# Mutating a minibinder against a DUF2497 protein

The target is a DUF2497 domain-containing protein from Alphaproteobacteria.

Target sequence: MVNKTKEILSKETAIAVKAELAKYADTFAVEDTQKILKEVVNKVASDLLKKWLNENIDKVAREILREELDKTIRKQLAKNRKK

Starting binder: DSILDYIINFFKNEIFGEIDEYIDIYVEILEKAEKKFKKEMKKDKKKGGSKKDEKKLIDLLADILVKLLEEFIELVIDGLKEFLKAVIKILFNQ

This is the structural model for those sequences.
Amino acid sequence: MVNKTKEILSKETAIAVKAELAKYADTFAVEDTQKILKEVVNKVASDLLKKWLNENIDKVAREILREELDKTIRKQLAKNRKK
Amino acid sequence: DSILDYIINFFKNEIFGEIDEYIDIYVEILEKAEKKFKKEMKKDKKKGGSKKDEKKLIDLLADILVKLLEEFIELVIDGLKEFLKAVIKILFNQ
């Protein structure tokens, strides 16, 4: 599922990043752009990463945990039956 | 259910604490790309096209940032997998 998550993120993230950066296009024309660039990128990247985590981490974690628990339980049952 | 929610929230909070450090690195990468872009523009062009140049810069920075965010997410997924494997191992190995 990593490839599917990466593909979805690329489409939505590219649109969101360009939209957020475009809000500051006039600001980039100002001579003091270094400080503003740092602040804008920090906010945009932080907001996007936190949003992704809040929207997706539970689903991804549950899928991983289910798979790993299933493996562990089957391994334990196999050991008990051999004894 | 509540144990799973606690474990997931613990990992999420740990990642939230690390986000700023990774973003600082990404900001430095984008700042270097911006400086290089502006330096090349002064070299190639004396005037004109400043709004077109702003769009090109925004597209460049957006493309780089998207790639960096994708790499961060891959690191999070890999870290989550290793974290959950360790938790399960502790719970079942006693």

All structures and binding effects here are computed rather than measured, so they may be mistaken.

## K35T + K85Y

K35T + K85Y ranks worse than the starting binder, which remains the current lead. Binder K85 lies against the target's acidic E68, whereas tyrosine only grazes E68 and K75. Giving up a positive charge there may be the cost. Position 35 merely brushes target Q34 with either side chain.

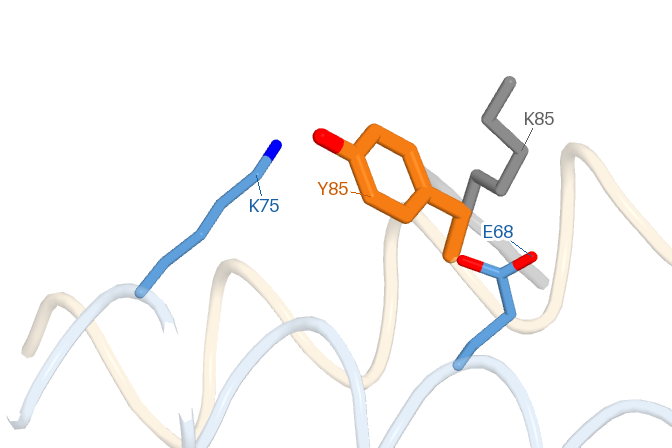
K85Y near target E68 and K75, with the old side chain gray, the new one orange and target residues blue. These views use one predicted model apiece and draw its polar contacts as dashes; the text counts only contacts that most of the models share.

## K38R + A62P + L84I

Predicted binding is reduced with K38R + A62P + L84I. Arginine preserves the hydrogen bond to target T33, position 62 shifts from target K18 to L21, and position 84 trades target A61 for E68. Proline tends to distort helices, which could explain why other contacts along the binder's second helix disappear.

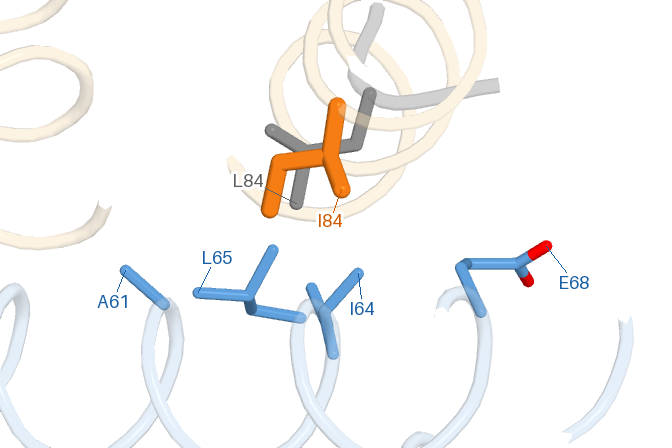
L84I among target A61, I64, L65 and E68.

## E54K + E70N + I73L

E54K + E70N + I73L ranks better and becomes the current lead. Where binder E70 hydrogen-bonded to target S10, asparagine bonds to the backbone of the target loop at I8 and L9. Binder L73 retains target L9 and W52 and adds I8 and L49, while K54 bonds to the target backbone at A25 and F28. The loop seems well served, with a polar partner for its backbone and a nonpolar one for its side chains, though no single mutation can be credited.

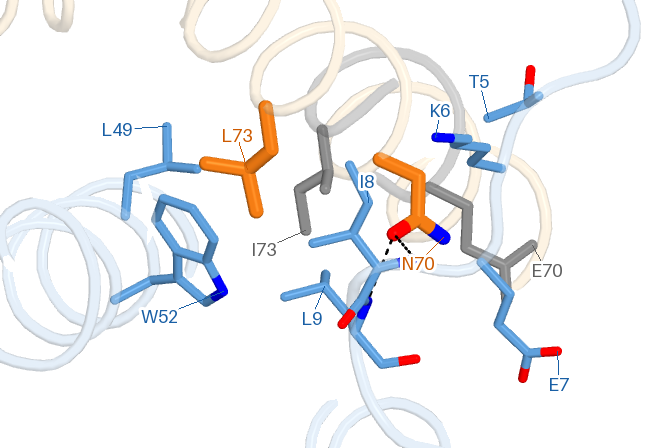
E70N and I73L with target I8, L9, L49 and W52.

## L4K + I15L + E34L

L4K + I15L + E34L comes out far behind in the prediction. In the current lead, L4 rests against target R62 and L65, I15 meets target L53, and E34 hydrogen-bonds to target T33 and Q34. The variant cannot be placed reliably, so its contacts offer no explanation. Repulsion between the new lysine and target R62 is one possibility.

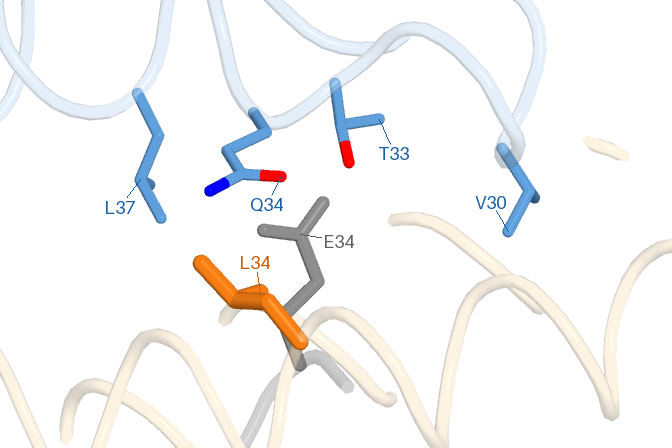
E34L near target V30, T33, Q34 and L37, with the variant overlaid on the earlier design's pose.

## F16D + N70Q

F16D + N70Q is predicted to be damaging. Binder F16 covers target K50 and L53, but aspartate hardly reaches K50 despite its opposite charge. Glutamine at 70 loses the backbone bonds to target I8 and L9, suggesting that the same amide on a longer arm fits this loop poorly.

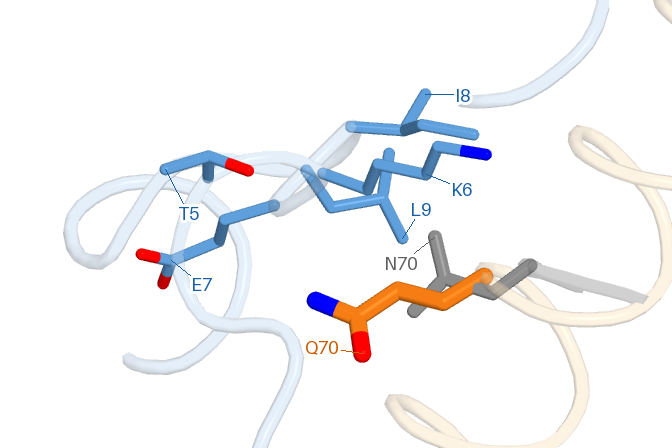
N70Q beside target residues T5 through L9.

## E34H + K38L

With E34H + K38L, predicted binding is improved, and both mutations carry forward. Histidine gives up the hydrogen bond to target T33, but bonds to Q34 and the F28 backbone and touches L37. Position 38 moves from target V30 to A29 and E31. Nearby, binder K42 gains a salt bridge to target E31, and binder L57 meets target F28. A better fit across this region plausibly outweighs the lost bridge from binder D63 to target K18.

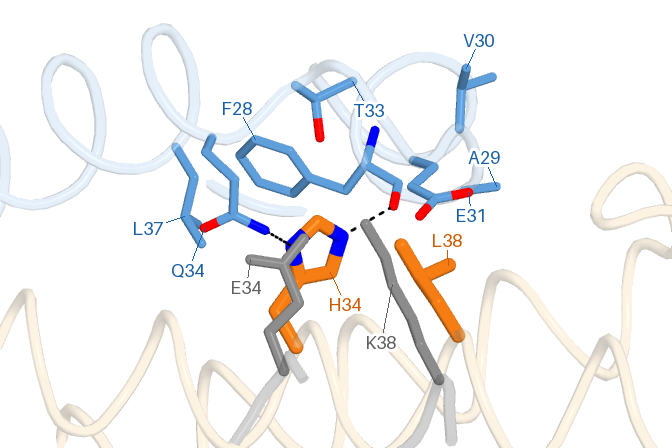
E34H and K38L with target F28, A29, E31, Q34 and L37.

## F16Y + F72S + K85G

F16Y + F72S + K85G ranks below the current lead. Tyrosine keeps target K50 and L53 and adds a hydrogen bond to N54. However, serine lets go of target L49, and glycine scarcely reaches target E68. Lost nonpolar contact and glycine's weak helix preference probably cost more than the new bond returns.

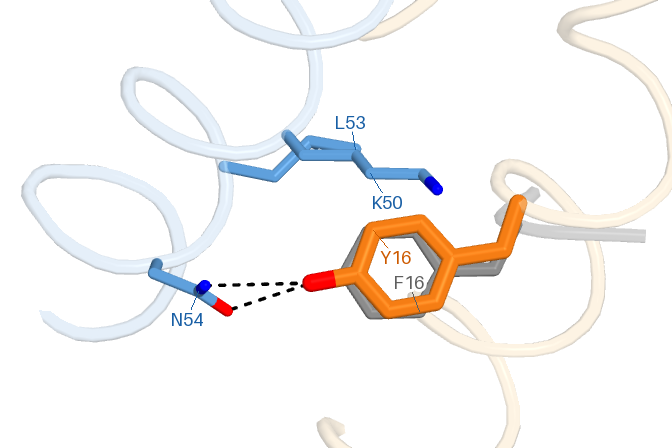
F16Y next to target K50, L53 and N54.

## V27I + L38Y + F72Y

Predicted binding falls sharply with V27I + L38Y + F72Y. Binder I27 adds target N42, Y38 loses target A29, and Y72 still meets target L49. Binder L69 also slips off target A45. These modest changes do not readily explain so large a drop, although a hydroxyl at 72 may be unwelcome in nonpolar surroundings.

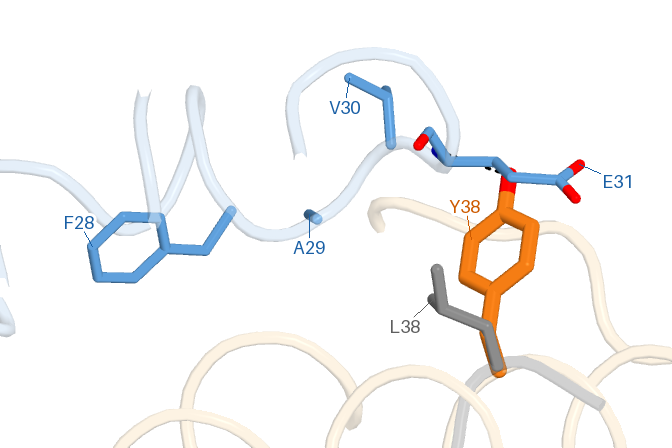
L38Y alongside target F28, A29, V30 and E31.

## I8L + L69M + I88L

I8L + L69M + I88L comes out behind in the prediction. Binder L8 keeps target D58 and A61, and methionine extends position 69 to target L9 and V17. Meanwhile, L88 loses target T72, and binder D5 loses its salt bridge to target R62. Every swap stays hydrophobic, so side-chain shape appears to matter too.

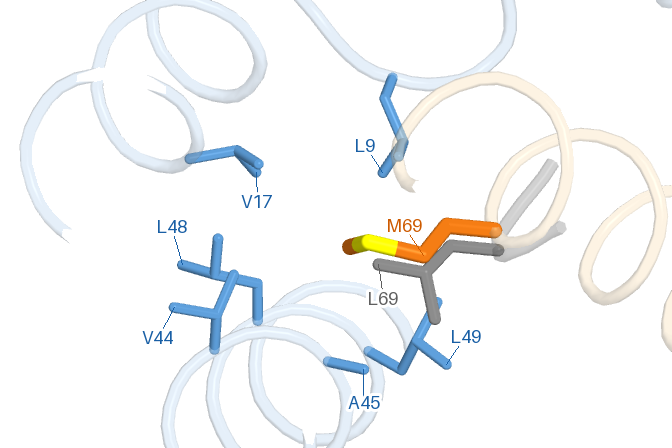
L69M among target L9, V17, A45, L48 and L49.

## D24P + L61I + A62L

D24P + L61I + A62L ranks worse. Binder I61 settles against target L37, and L62 reaches beyond target K18 to A14 and V17. Binder D24 had little contact to lose, but proline may disturb the first helix. Consistent with that, binder I23 leaves target S46 and binder L30 leaves target V41.

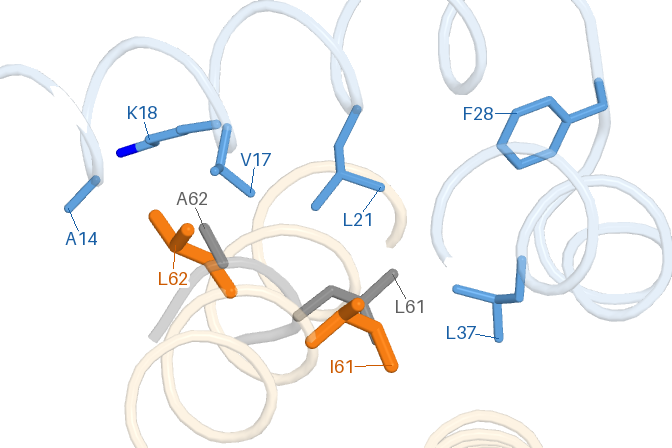
A62L and L61I with target A14, V17, K18 and L37.

## E31I + K81R + F92M

E31I + K81R + F92M is predicted to be advantageous and becomes the current lead. Like the lysine before it, R81 lies against target I64 and near the positive K71, but it also forms salt bridges to target E67 and E68. Arginine's broad charged tip seems well suited to this acidic patch. Binder I31 firms up a faint contact with target Q34, while M92 keeps target T72 and gives up L69. The bridges are a plausible source of the gain, but no variant isolates them.

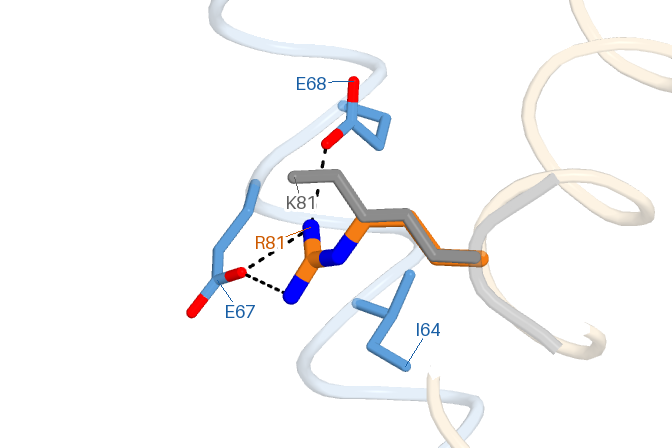
K81R facing target I64, E67 and E68.

## I8L + D44K + L69M

Against the updated lead, I8L + D44K + L69M reduces predicted binding. Leucine at 8 loses target I57, methionine adds target L9, and position 44 stays off the interface. The bridge from binder D5 to target R62 disappears, as it did when I8L and L69M were last combined, so that loss may contribute.

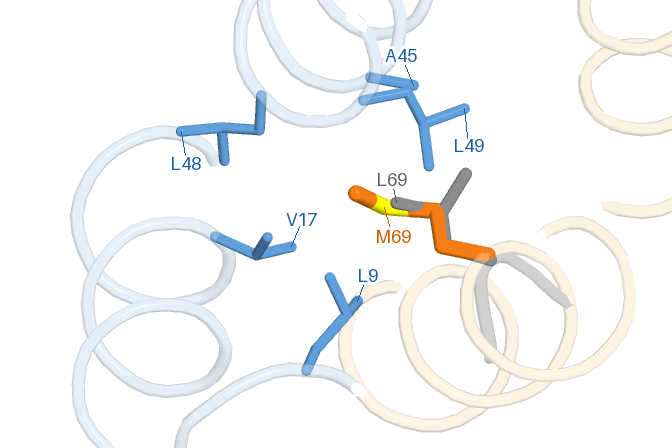
L69M shown with target L9, V17, A45, L48 and L49.

## F11E + I15F + F72L

The prediction puts F11E + I15F + F72L behind. Position 11 loses its light touch on target I57, which F15 now reaches along with L53. Leucine at 72 retains target L49. Elsewhere, binder L80 loses target I57 and V60, perhaps because the bulkier ring at 15 crowds that patch.

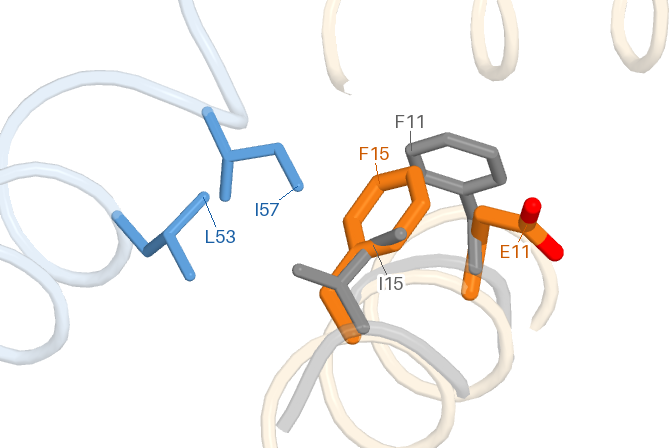
I15F and F11E near target L53 and I57.

## K12M + L69M

K12M + L69M ranks worse. Methionine at 12 spreads over target L53, N54 and I57 but cannot replace lysine's hydrogen bond to N54. Binder M69 adds target L9 and V17, while binder I19 loses target L49. Each variant containing L69M falls behind despite its longer reach, though always alongside other mutations.

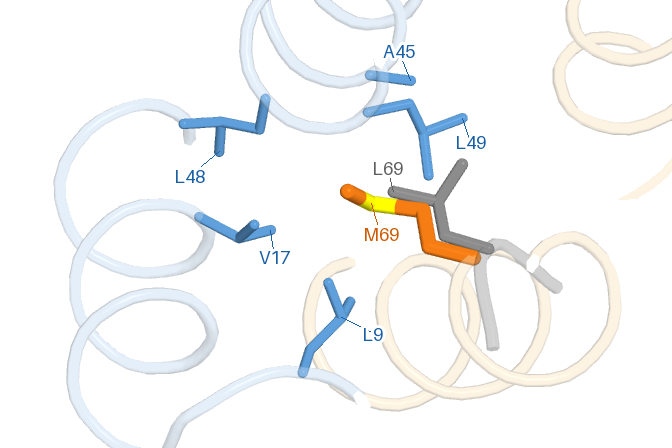
L69M and the surrounding target L9, V17, A45, L48 and L49.

## D5S + K35P + M92Q

D5S + K35P + M92Q is predicted to be highly damaging. Serine removes a like-charge pairing with target D58 but also the salt bridge to R62, while Q92 stays on target T72. Binder K35 only skimmed target Q34, yet proline there may bend the first helix, where I15, L30 and I31 all lose contacts.

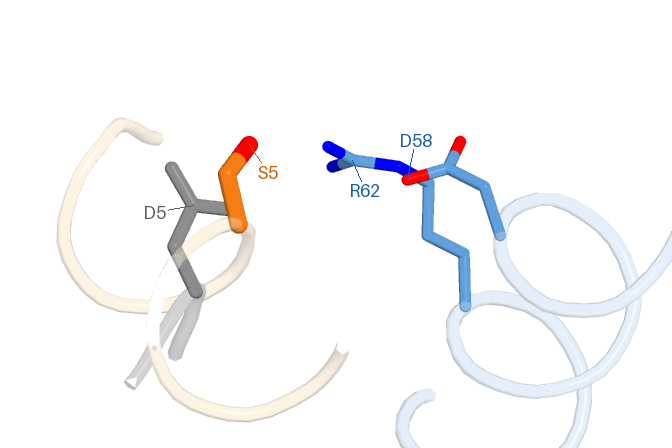
D5S beside target D58 and R62.

## L73Q + R81Y

L73Q + R81Y ranks far worse. Glutamine brings a polar group into a hydrophobic cluster, keeping target L9 and W52 but losing I8 and L49. Tyrosine replaces the salt bridges to target E67 and E68 with a hydrogen bond to E68. Either change could account for much of the drop.

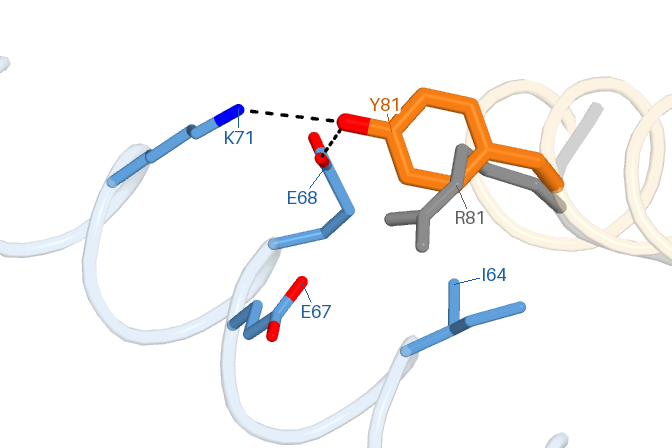
R81Y with target I64, E67, E68 and K71.

## I8M + L30F + H34M

Predicted binding is greatly reduced with I8M + L30F + H34M. Position 8 loses target I57 and D58, retaining only A61. Binder F30 still meets target V41, and M34 keeps target L37 but lacks histidine's bond to the F28 backbone. The first helix may be less well anchored at both ends.

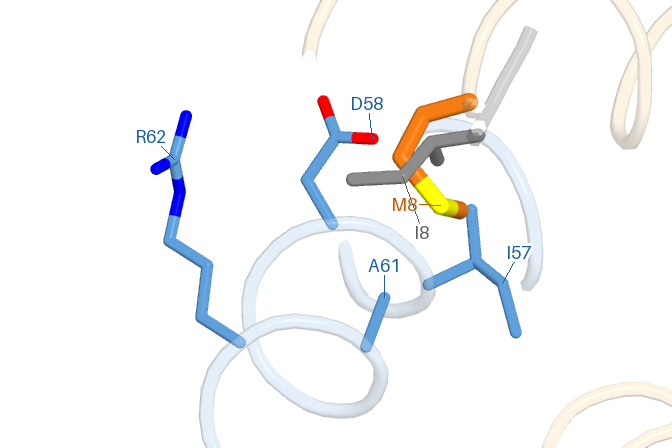
I8M near target I57, D58, A61 and R62.

## The final design

The best design overall carries E31I + E34H + K38L + E54K + E70N + I73L + K81R + F92M. It ranks far better than the starting binder, and its interface is predicted with confidence.

Final binder: DSILDYIINFFKNEIFGEIDEYIDIYVEILIKAHKKFLKEMKKDKKKGGSKKDKKKLIDLLADILVKLLNEFLELVIDGLREFLKAVIKILMNQ

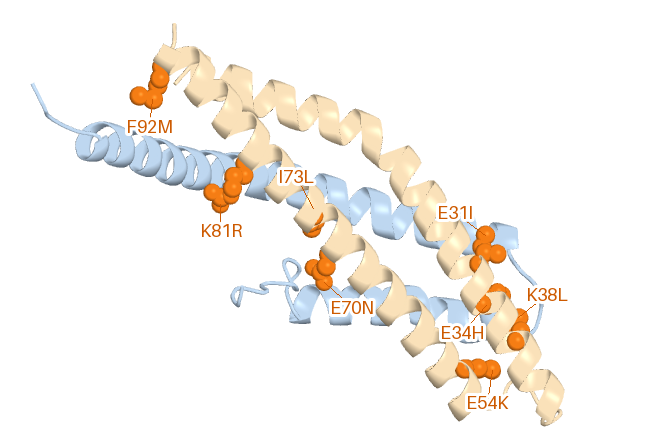
The final complex, with the target pale blue, the binder pale orange and side chains that differ from the start as orange spheres.

## What this target wants from a binder

The predictions favor a long hydrophobic face spanning both binder helices. Binder I19, I23, L69 and F72 gather around target L49, and binder I15 and F16 cover target L53. Binder I8, L80, L84 and I88 follow the target from I57 to T72. At the target's I8 and L9 loop, the preferred pairing is a short amide at binder 70 and leucine at 73.

Polar partners complete the favored interface: D5 for target R62, K12 for target N54, H34 for the target's F28 backbone, K54 for target D26, and R81 for target E67 and E68. Binder I31 and L38 supply aliphatic contacts around target A29 to Q34.

Because mutations come in groups, lessons about single positions remain inferences. Still, the predictions disfavor proline or glycine within the helices, polar replacements in the hydrophobic face, and swaps that sacrifice those polar pairings. Touching more of the target, as methionine at binder 69 does, is no assurance of a better rank.